The target is the copper homeostasis protein CutC homolog from Fructilactobacillus lindneri.

Target sequence: MSFIEPLIDCFSALPSAAGTTKMRVAIANNKMTPSRGLIAEATKYVHEKQKSLDVWINANQDTSVFNDSEIKIMEDDLFQCQELGVDGVLIGATTKDHQIDKEAMQILIGASAGMEIFFTSF

Starting nanobody, numbered sequentially along the chain: QVQLVETGGGLVQAGGSLRLSCATSGFDFDDYLLGWYRQAPGKERELVASIFSGDTTNYADSVKGRFTISRDNAKNTISLEMNSLKPDDTAVYYCNIRSVTDPGKRNWGQGTQVTVSS

Backbone model:
């Protein structure tokens, strides 16, 4: 069974997404990492409802192949998510040959700390 | 199809220890995120610990310093050593194996019950 949760891109959609029977809500900015402000306020909102918040982490729209700067941006975004109390993150890095980018994934998984990890489909 | 069988659960007094084991159907672990999850009655399944290539480990804050995840590629097993157990650790424990390049869903096994009495 696929993991299914509402995915939103703006705060105004959050009351509706958090009002469902689903226990998790995901946020993004058009498949990229949302702003710190959105992450912070969304986390507070869903936690008040006894639910979990997941954040889409991506430094380059439309790709799972990242350069060193993009990996560093994503690592910093992951640290920010942990600081803000985020429950889970969606990540994924591949090589140009559509194989796992093991080195990138080691960095990203390491930076996820104790947050739940979900893998994105590209 | 990957087969996952959790063992090692049981009843233990607070402060005690258990070692959980997850037998798999045999494949190369190096490309996978391996994890232990738990689910207490009335709660969602939550991450306990994960391990990835290069021995990159993560632990839930509630178990840091008490639990250790490990893997044995030769035996096709994933282990969770649990020390200083607390009543709040009471749950059914599940192992999980996921690939980044095939992020399809994995079946969960039946799990193994851990009960910690005061």
């Amino acid at each position: 069974m696929s993991f299914i949760e509402p995915l939103i891109d703006c705060f105004s959609a959050l009351p509706s997404a958090a009002g469902t029977t689903k226990m998790r809500v995901a946020i993004a900015n058009n498949k990229m990492t949302p702003s710190r402000g959105l992450i912070a306020e969304a986390t507070k909102y869903v936690h008040e409802k006894q639910k979990s918040l997941d954040v889409w982490i991506n430094a380059n729209q439309d790709t799972s192949v990242f350069n060193d700067s993009e990996i560093k941006i994503m690592e910093d975004d992951l640290f920010q998510c942990q600081e803000l109390g985020v429950d889970g993150v969606l990540i994924g890095a591949t090589t140009k040959d559509h194989q796992i980018d093991k080195e990138a994934m080691q960095i990203l998984i390491g930076a996820s700390a104790g947050m739940e990890i979900f893998f994105t489909s590209f | 199809q990957v087969q996952l069988v959790e063992t090692g659960g049981g009843l233990v007094q607070a402060g005690g220890s258990l070692r959980l084991s997850c037998a798999t159907s045999g494949f190369d672990f190096d490309d996978y995120l391996l994890g232990w999850y738990r689910q207490a009655p009335g709660k969602e399944r939550e991450l306990v610990a994960s391990i990835f290539s290069g021995d990159t480990t993560n632990y839930a804050d509630s178990v840091k310093g008490r639990f250790t995840i490990s893997r044995d590629n030769a035996k096709n097993t994933i282990s969770l050593e649990m020390n200083s157990l607390k009543p709040d650790d009471t749950a059914v424990y599940y192992c999980n194996i996921r690939s980044v390049t095939d992020p399809g869903k994995r079946n969960w096994g039946q799990g193994t019950q851990v009960t910690v009495s005061s």

Every structure and binding outcome here is a computer prediction, not a measurement.

The binder's Pro103 rests on target Phe119, while its Lys105 has no lasting contact. Is the predicted effect of p.Pro103Ala + p.Lys105Thr on affinity positive, negative, or null?

Strongly negative, so the starting design remains the parent, the best so far. The variant cannot be placed reliably on the target. Losing proline may loosen the CDR3 loop, though either change could be responsible.

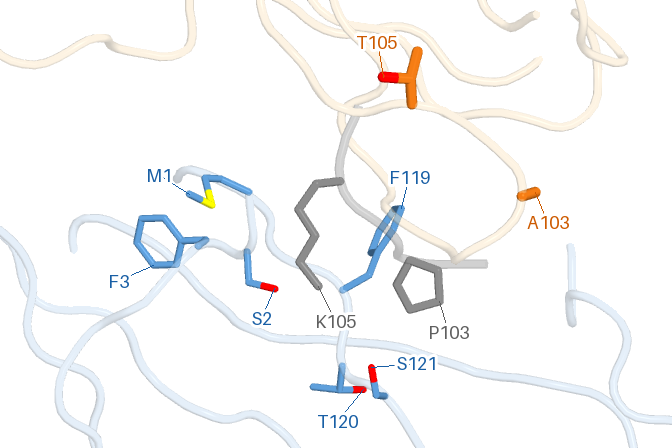
The changes p.Pro103Ala + p.Lys105Thr are overlaid on the parent's pose near target Phe119 and Thr120, with old side chains gray, new ones orange and target residues blue. The close-ups each come from a single predicted structure, whose polar contacts are dashed; the description keeps to bonds found in a majority of the models.

Binder Phe52 lies against target Ile100, Lys102, Met105, Gln106 and Ile109, and binder Ser53 touches Lys102 and hydrogen-bonds to Gln106. Will the target be bound less tightly after p.Phe52Gly + p.Ser53Gly?

Yes, far less tightly, by prediction, and no convincing complex forms. Paired glycines probably strip away a broad contact surface and make CDR2 floppier.

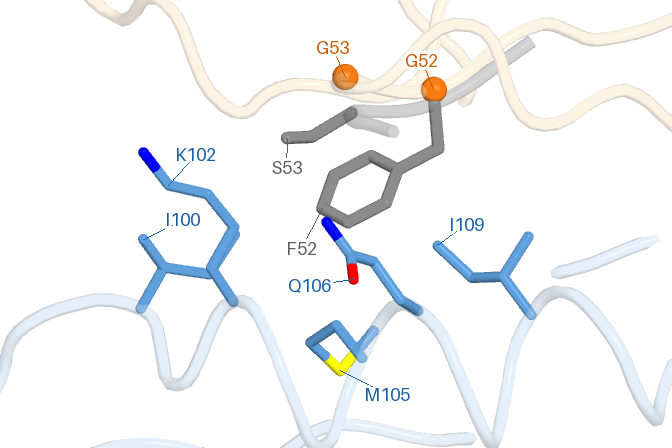
The changes p.Phe52Gly + p.Ser53Gly are overlaid on the parent's pose beside target Met105, Gln106 and Ile109.

Should p.Ser53His + p.Pro103Tyr, which replaces partners of target Gln106 and Phe119, be considered a gain-of-binding variant?

No, it is predicted to lose binding heavily. Its placement is uncertain, so crowding by the larger rings is only a possibility.

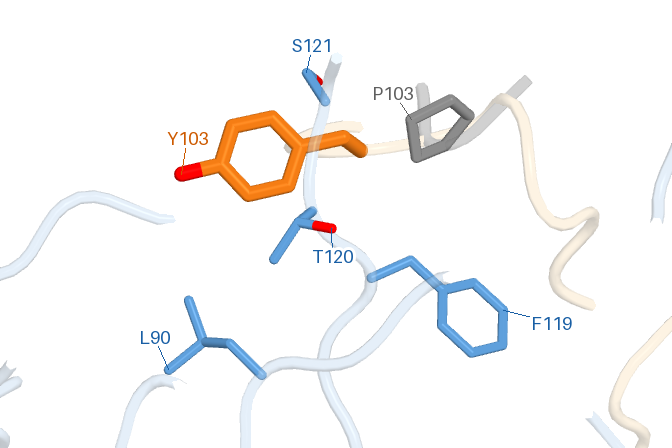
The change p.Pro103Tyr is overlaid on the parent's pose near target Leu90, Phe119 and Thr120.

Binder Val100 nestles against target Ile100, Met105 and Phe119, while binder Ser53 and Pro103 meet Gln106 and Phe119, respectively. What is the best estimate: does p.Ser53Asn + p.Val100His + p.Pro103Lys strengthen, weaken or preserve binding?

Weakens it greatly, by this estimate, leaving no dependable arrangement. Polar and charged side chains plausibly suit the oily patch around Phe119 poorly.

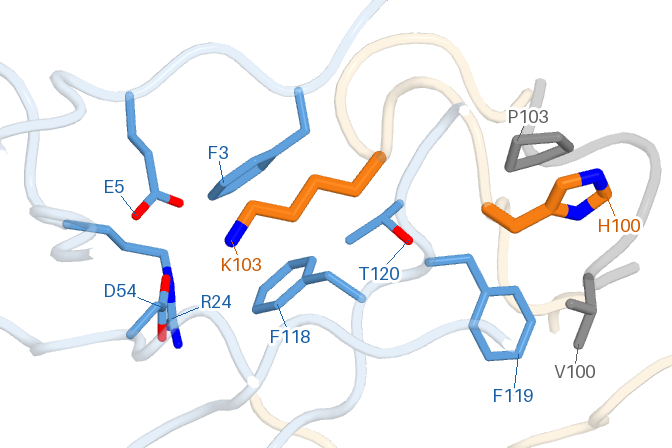
The changes p.Val100His + p.Pro103Lys are overlaid on the parent's pose near target Phe118 and Phe119.

Binder Leu33 touches target Ile109, Ile117 and Phe119, and binder Asn58 hydrogen-bonds to the backbone of target Ile109 and Ala113. Imagine a version differing from the parent only by p.Leu33Ile + p.Asn58Tyr. How would its affinity compare?

Much lower, in the model, with no trustworthy placement. Isoleucine's branching may fit badly, and tyrosine is unlikely to reproduce the compact amide's bonds.

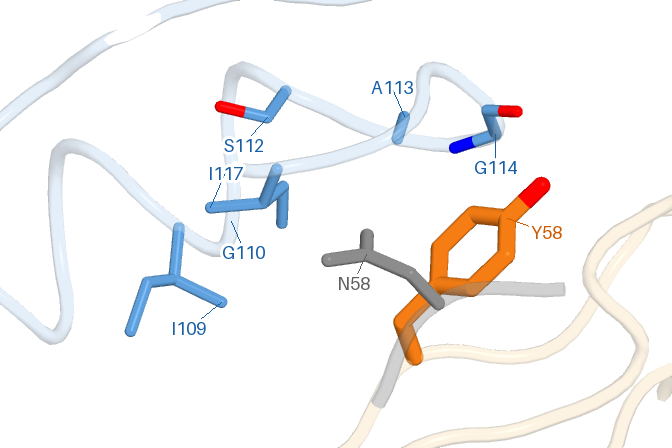
The change p.Asn58Tyr appears beside target Ile109, Ala113 and Ile117.

Binder Ser99 grazes target Phe119, next to the hydrophobic contacts of binder Val100. Is the effect of p.Ser99Val + p.Val100Arg on affinity positive, negative, or null?

Sharply negative, as computed. No clear complex emerges, but burying arginine's charge among nonpolar residues would likely be costly.

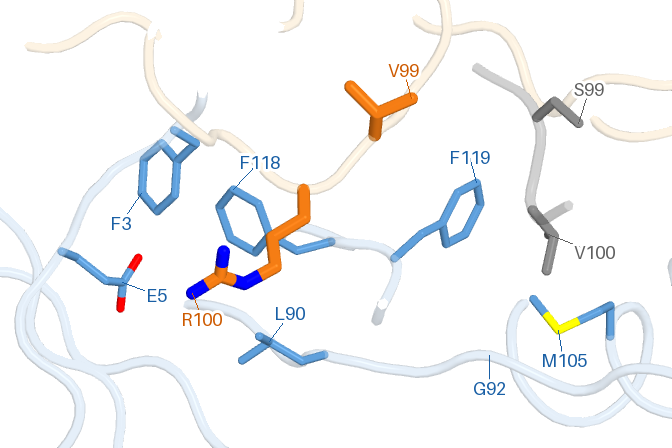
The changes p.Ser99Val + p.Val100Arg are overlaid on the parent's pose near target Met105, Phe118 and Phe119.

In the binder, Phe52 covers the target helix, Tyr59 brushes target Ala113 and Gly114, and Arg98 touches target Phe119 and hydrogen-bonds to the backbone of target Ile117. Will the target be bound less tightly after p.Phe52Leu + p.Tyr59Met + p.Arg98Lys?

Yes, far less tightly, the model predicts, without settling on a binding mode. Leucine and lysine may lack the flat surfaces of the residues they replace, although this round isolates no change.

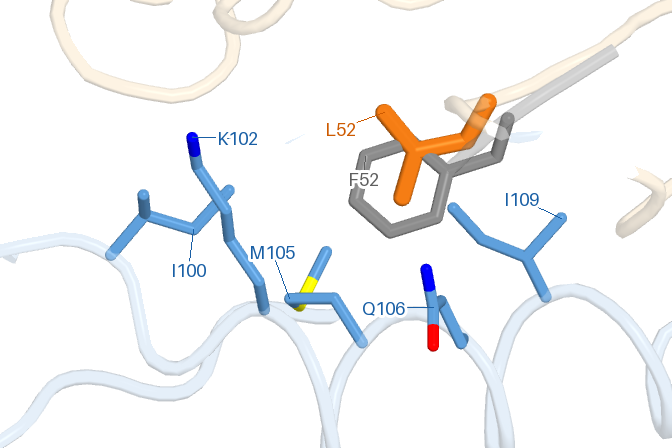
The change p.Phe52Leu appears beside target Met105, Gln106 and Ile109.

Should p.Phe52Tyr + p.Ser53Tyr, which alters the pair facing the target helix around Lys102 and Gln106, be considered a gain-of-binding variant?

No, predicted binding is about neutral, and the parent stays. Binder Tyr52 touches target Met105, Gln106 and Ile109, while binder Tyr53 and Thr56 hydrogen-bond to target Glu103 and Gln106, respectively. These bonds may offset losses that include the salt bridge from binder Asp30 to Lys102.

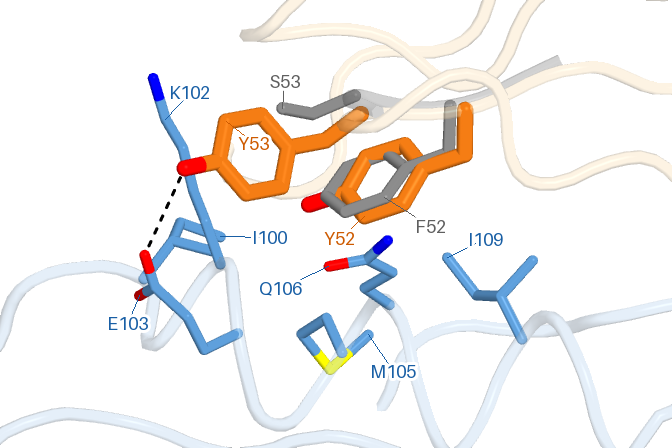
The changes p.Phe52Tyr + p.Ser53Tyr appear with target Lys102, Glu103, Gln106 and Ile109.

Binder Phe29 has no stable target contact, and binder Gly54 only skims target Gln106. Is p.Phe29Ser + p.Gly54Asp expected to strengthen, weaken or preserve binding?

It weakens binding severely, by this estimate, and gives no reliable complex. The contacts do not explain this; perhaps the original residues support the loops' shapes.

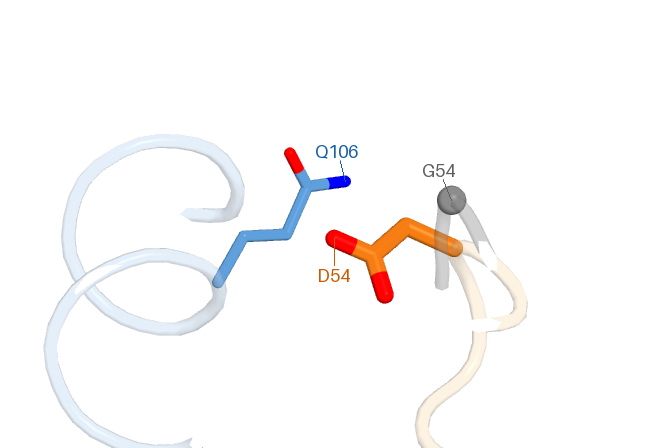
The change p.Gly54Asp is overlaid on the parent's pose beside target Gln106.

Binder Ser53 hydrogen-bonds to target Gln106, whereas binder Asp55 has no regular partner on the target. Imagine the parent with only p.Ser53Asn + p.Asp55Glu. How would its affinity compare?

Lower than the parent's, as modelled. The new Glu55 bonds to Gln106, but Asn53 hardly reaches it, and binder Asp30 loses its salt bridge to target Lys102. The replacement bond apparently does not compensate.

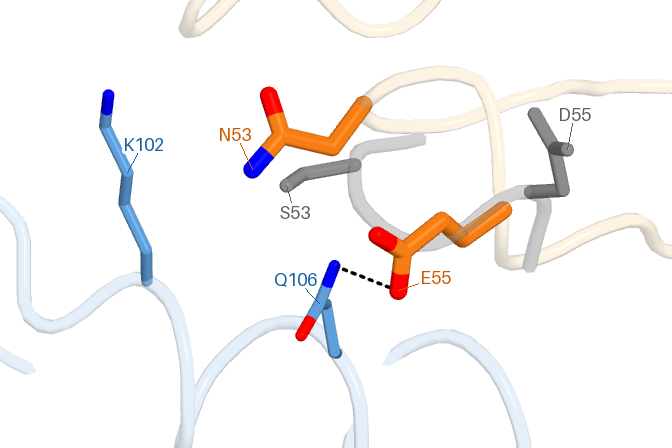
The changes p.Ser53Asn + p.Asp55Glu appear with target Lys102 and Gln106.

Binder Thr56 leans on target Ile109, and binder Arg98 engages target Phe119 and the Ile117 backbone. Is the effect of p.Thr56Val + p.Arg98Tyr on affinity positive, negative, or null?

Positive, by prediction, and this variant becomes the parent. Its Val56 touches target Gln106 and Ile109, while its Tyr98 lies against target Phe118 and Phe119 and hydrogen-bonds to the latter's backbone. Either may better match these largely nonpolar surfaces.

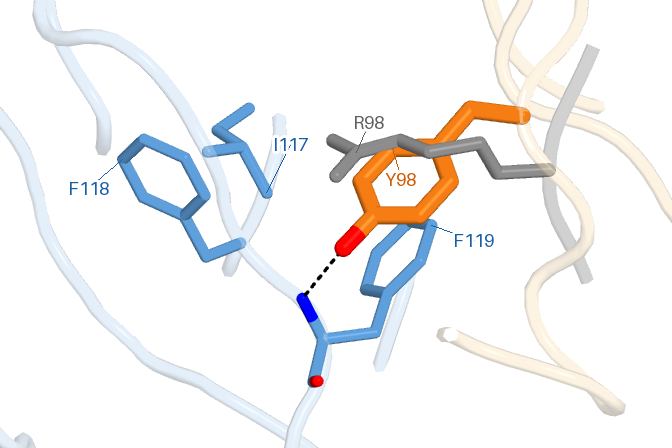
The change p.Arg98Tyr appears beside target Ile117, Phe118 and Phe119.

Binder Asp30 now only grazes target Lys102, binder Tyr59 skims target Ala113 and Gly114, and binder Tyr98 lies on target Phe118 and Phe119. Will the target be bound less tightly after p.Asp30Tyr + p.Tyr59Asn + p.Tyr98Gln?

Yes, less tightly, as computed, so the parent is kept. The new Gln98 hydrogen-bonds to the backbone of target Ile117 and Phe119, but Tyr30 and Asn59 offer little or no contact. Removing a negative charge near Lys102 may contribute, though the contacts leave the cause unclear.

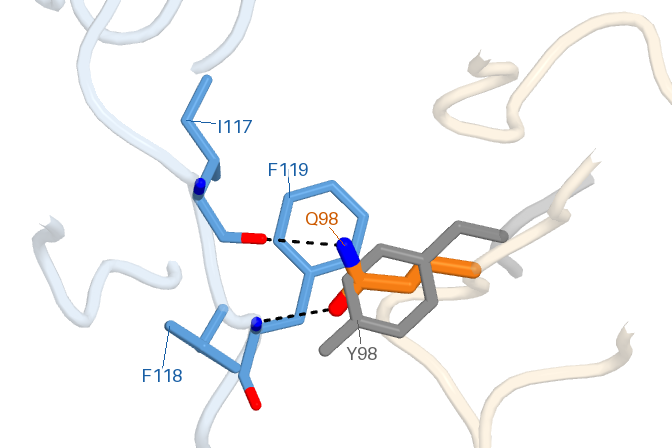
The change p.Tyr98Gln appears beside target Ile117, Phe118 and Phe119.

Binder Tyr98 still meets target Phe118 and Phe119, and binder Val100 touches target Ile100 and Phe119. Should p.Tyr98Gln + p.Val100Pro be considered a gain-of-binding variant?

Yes, it gains predicted binding and becomes the parent. Its Gln98 bonds to the backbone of target Ile117 and Phe119 while touching both phenylalanines, and its Pro100 also reaches target Phe122. An amide suits exposed strand backbone and proline may steady the loop, perhaps together outweighing a lost salt bridge between binder Asp31 and target Lys102.

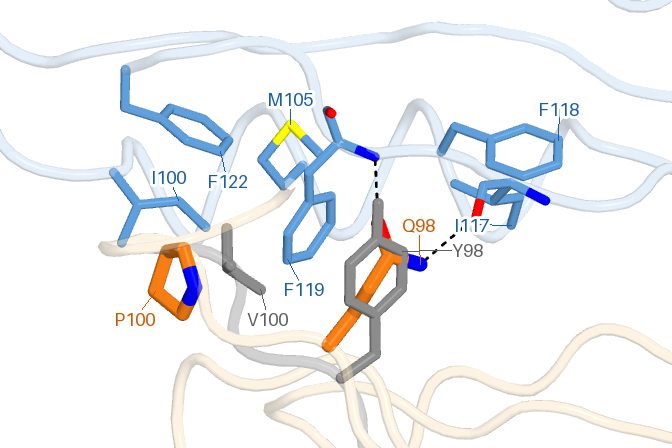
The changes p.Tyr98Gln + p.Val100Pro appear with target Ile100, Ile117, Phe119 and Phe122.

Binder Ser50 and Gly104 lightly brush target Ile117 and Phe3, respectively, and binder Lys105 makes no consistent contact. At a best estimate, does p.Ser50Asn + p.Gly104Ser + p.Lys105Met strengthen, weaken or preserve binding?

Strengthens it, by this prediction, and all three changes carry forward. The new Asn50 scarcely meets Ile117, and the other two have no steady target partner, so the contacts leave the gain unexplained.

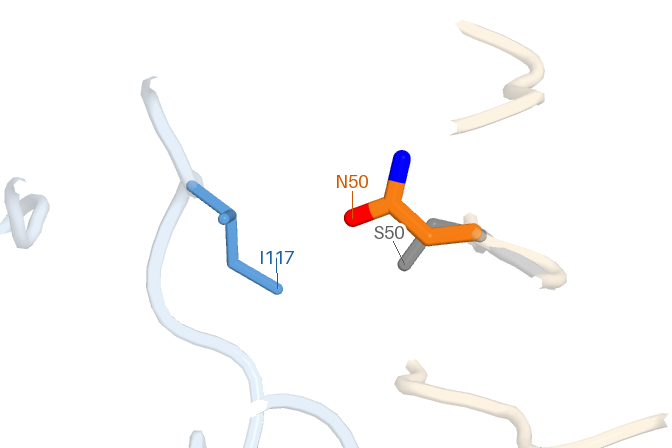
The change p.Ser50Asn appears beside target Ile117.

Binder Asn50 and Ser99 just reach target Ile117 and Phe119, respectively. Imagine a version differing from this parent only by p.Asn50Lys + p.Ser99Trp. How would its affinity compare?

Far lower, the model predicts. The new Lys50 hydrogen-bonds to target Ser112 and the backbone of Ala113 and Met115, while binder Trp99 adds little contact. However, binder Asn58 loses its Ala113 bond and binder Phe52 leaves Phe119, suggesting that the newcomers disrupt a better arrangement.

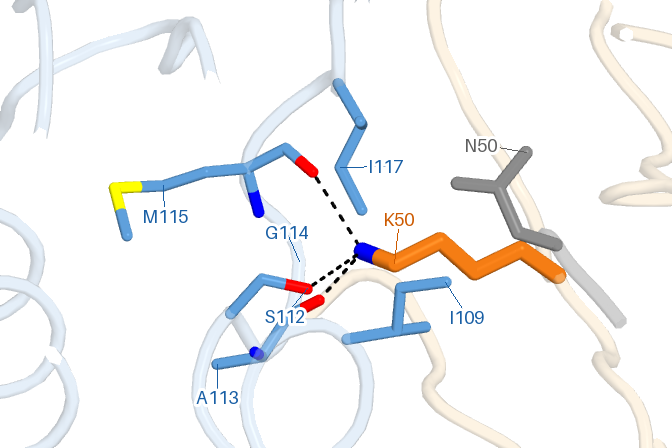
The change p.Asn50Lys appears with target Ser112, Ala113, Met115 and Ile117.

Binder Ser53 hydrogen-bonds to target Gln106 through both side chain and backbone, and binder Gly54 grazes the same residue. Is the effect of p.Ser53Asn + p.Gly54Thr on affinity positive, negative, or null?

Negative, as modelled, so the parent stands. The new Asn53 only brushes target Lys102 and Gln106, and binder Thr54 makes no lasting contact. The missing hydrogen bonds are a likely cause.

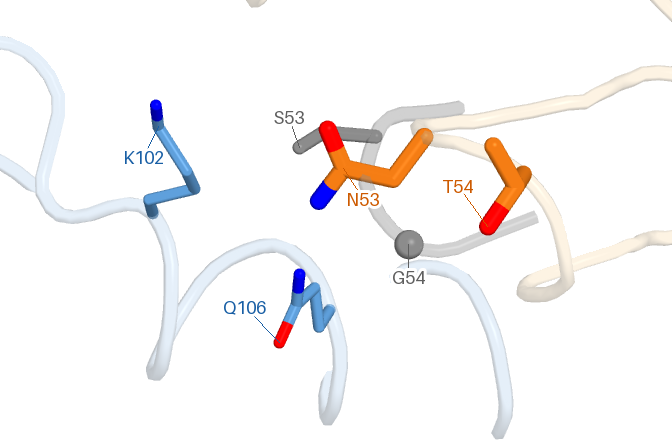
The changes p.Ser53Asn + p.Gly54Thr appear with target Lys102 and Gln106.

The best design overall carries p.Ser50Asn + p.Thr56Val + p.Arg98Gln + p.Val100Pro + p.Gly104Ser + p.Lys105Met. It is predicted to bind far better than the start, with a confidently modelled interface.

Final sequence: QVQLVETGGGLVQAGGSLRLSCATSGFDFDDYLLGWYRQAPGKERELVANIFSGDVTNYADSVKGRFTISRDNAKNTISLEMNSLKPDDTAVYYCNIQSPTDPSMRNWGQGTQVTVSS

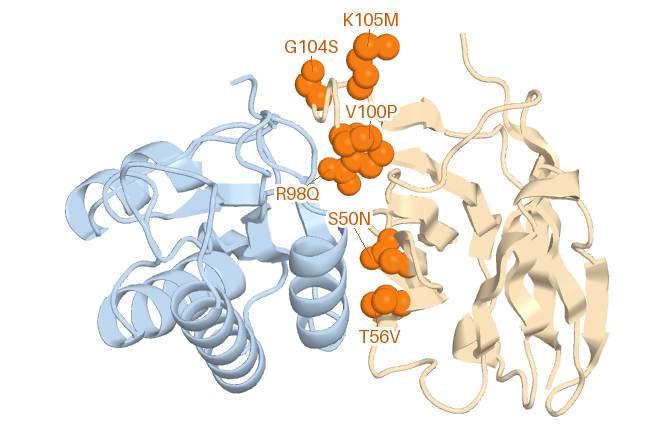
The whole final complex shows the target in pale blue, the binder in pale orange and side chains that differ from the start as orange spheres.

What does this target want from a binder?

The predictions favor nonpolar cover for target Ile100, Met105, Ile109, Ile117 and Phe119, supplied by an aromatic ring at binder position 52 and by the binder's Leu33, Val56, Pro100 and Pro103. Around that core, they favor compact hydrogen-bonding side chains: Ser53 for target Gln106, Asn58 for the backbone of target Ala113 to Met115, and Gln98, alongside Pro100, for the target strand. Binder Asp30 and Arg106 add salt bridges to target Lys102 and Glu116.

They disfavor variants with histidine or arginine at binder position 100, no ring at 52, asparagine at 53, lysine at 50, or replacements for Gly54 or Pro103. Each was tried only alongside other changes, so these individual preferences remain inferences.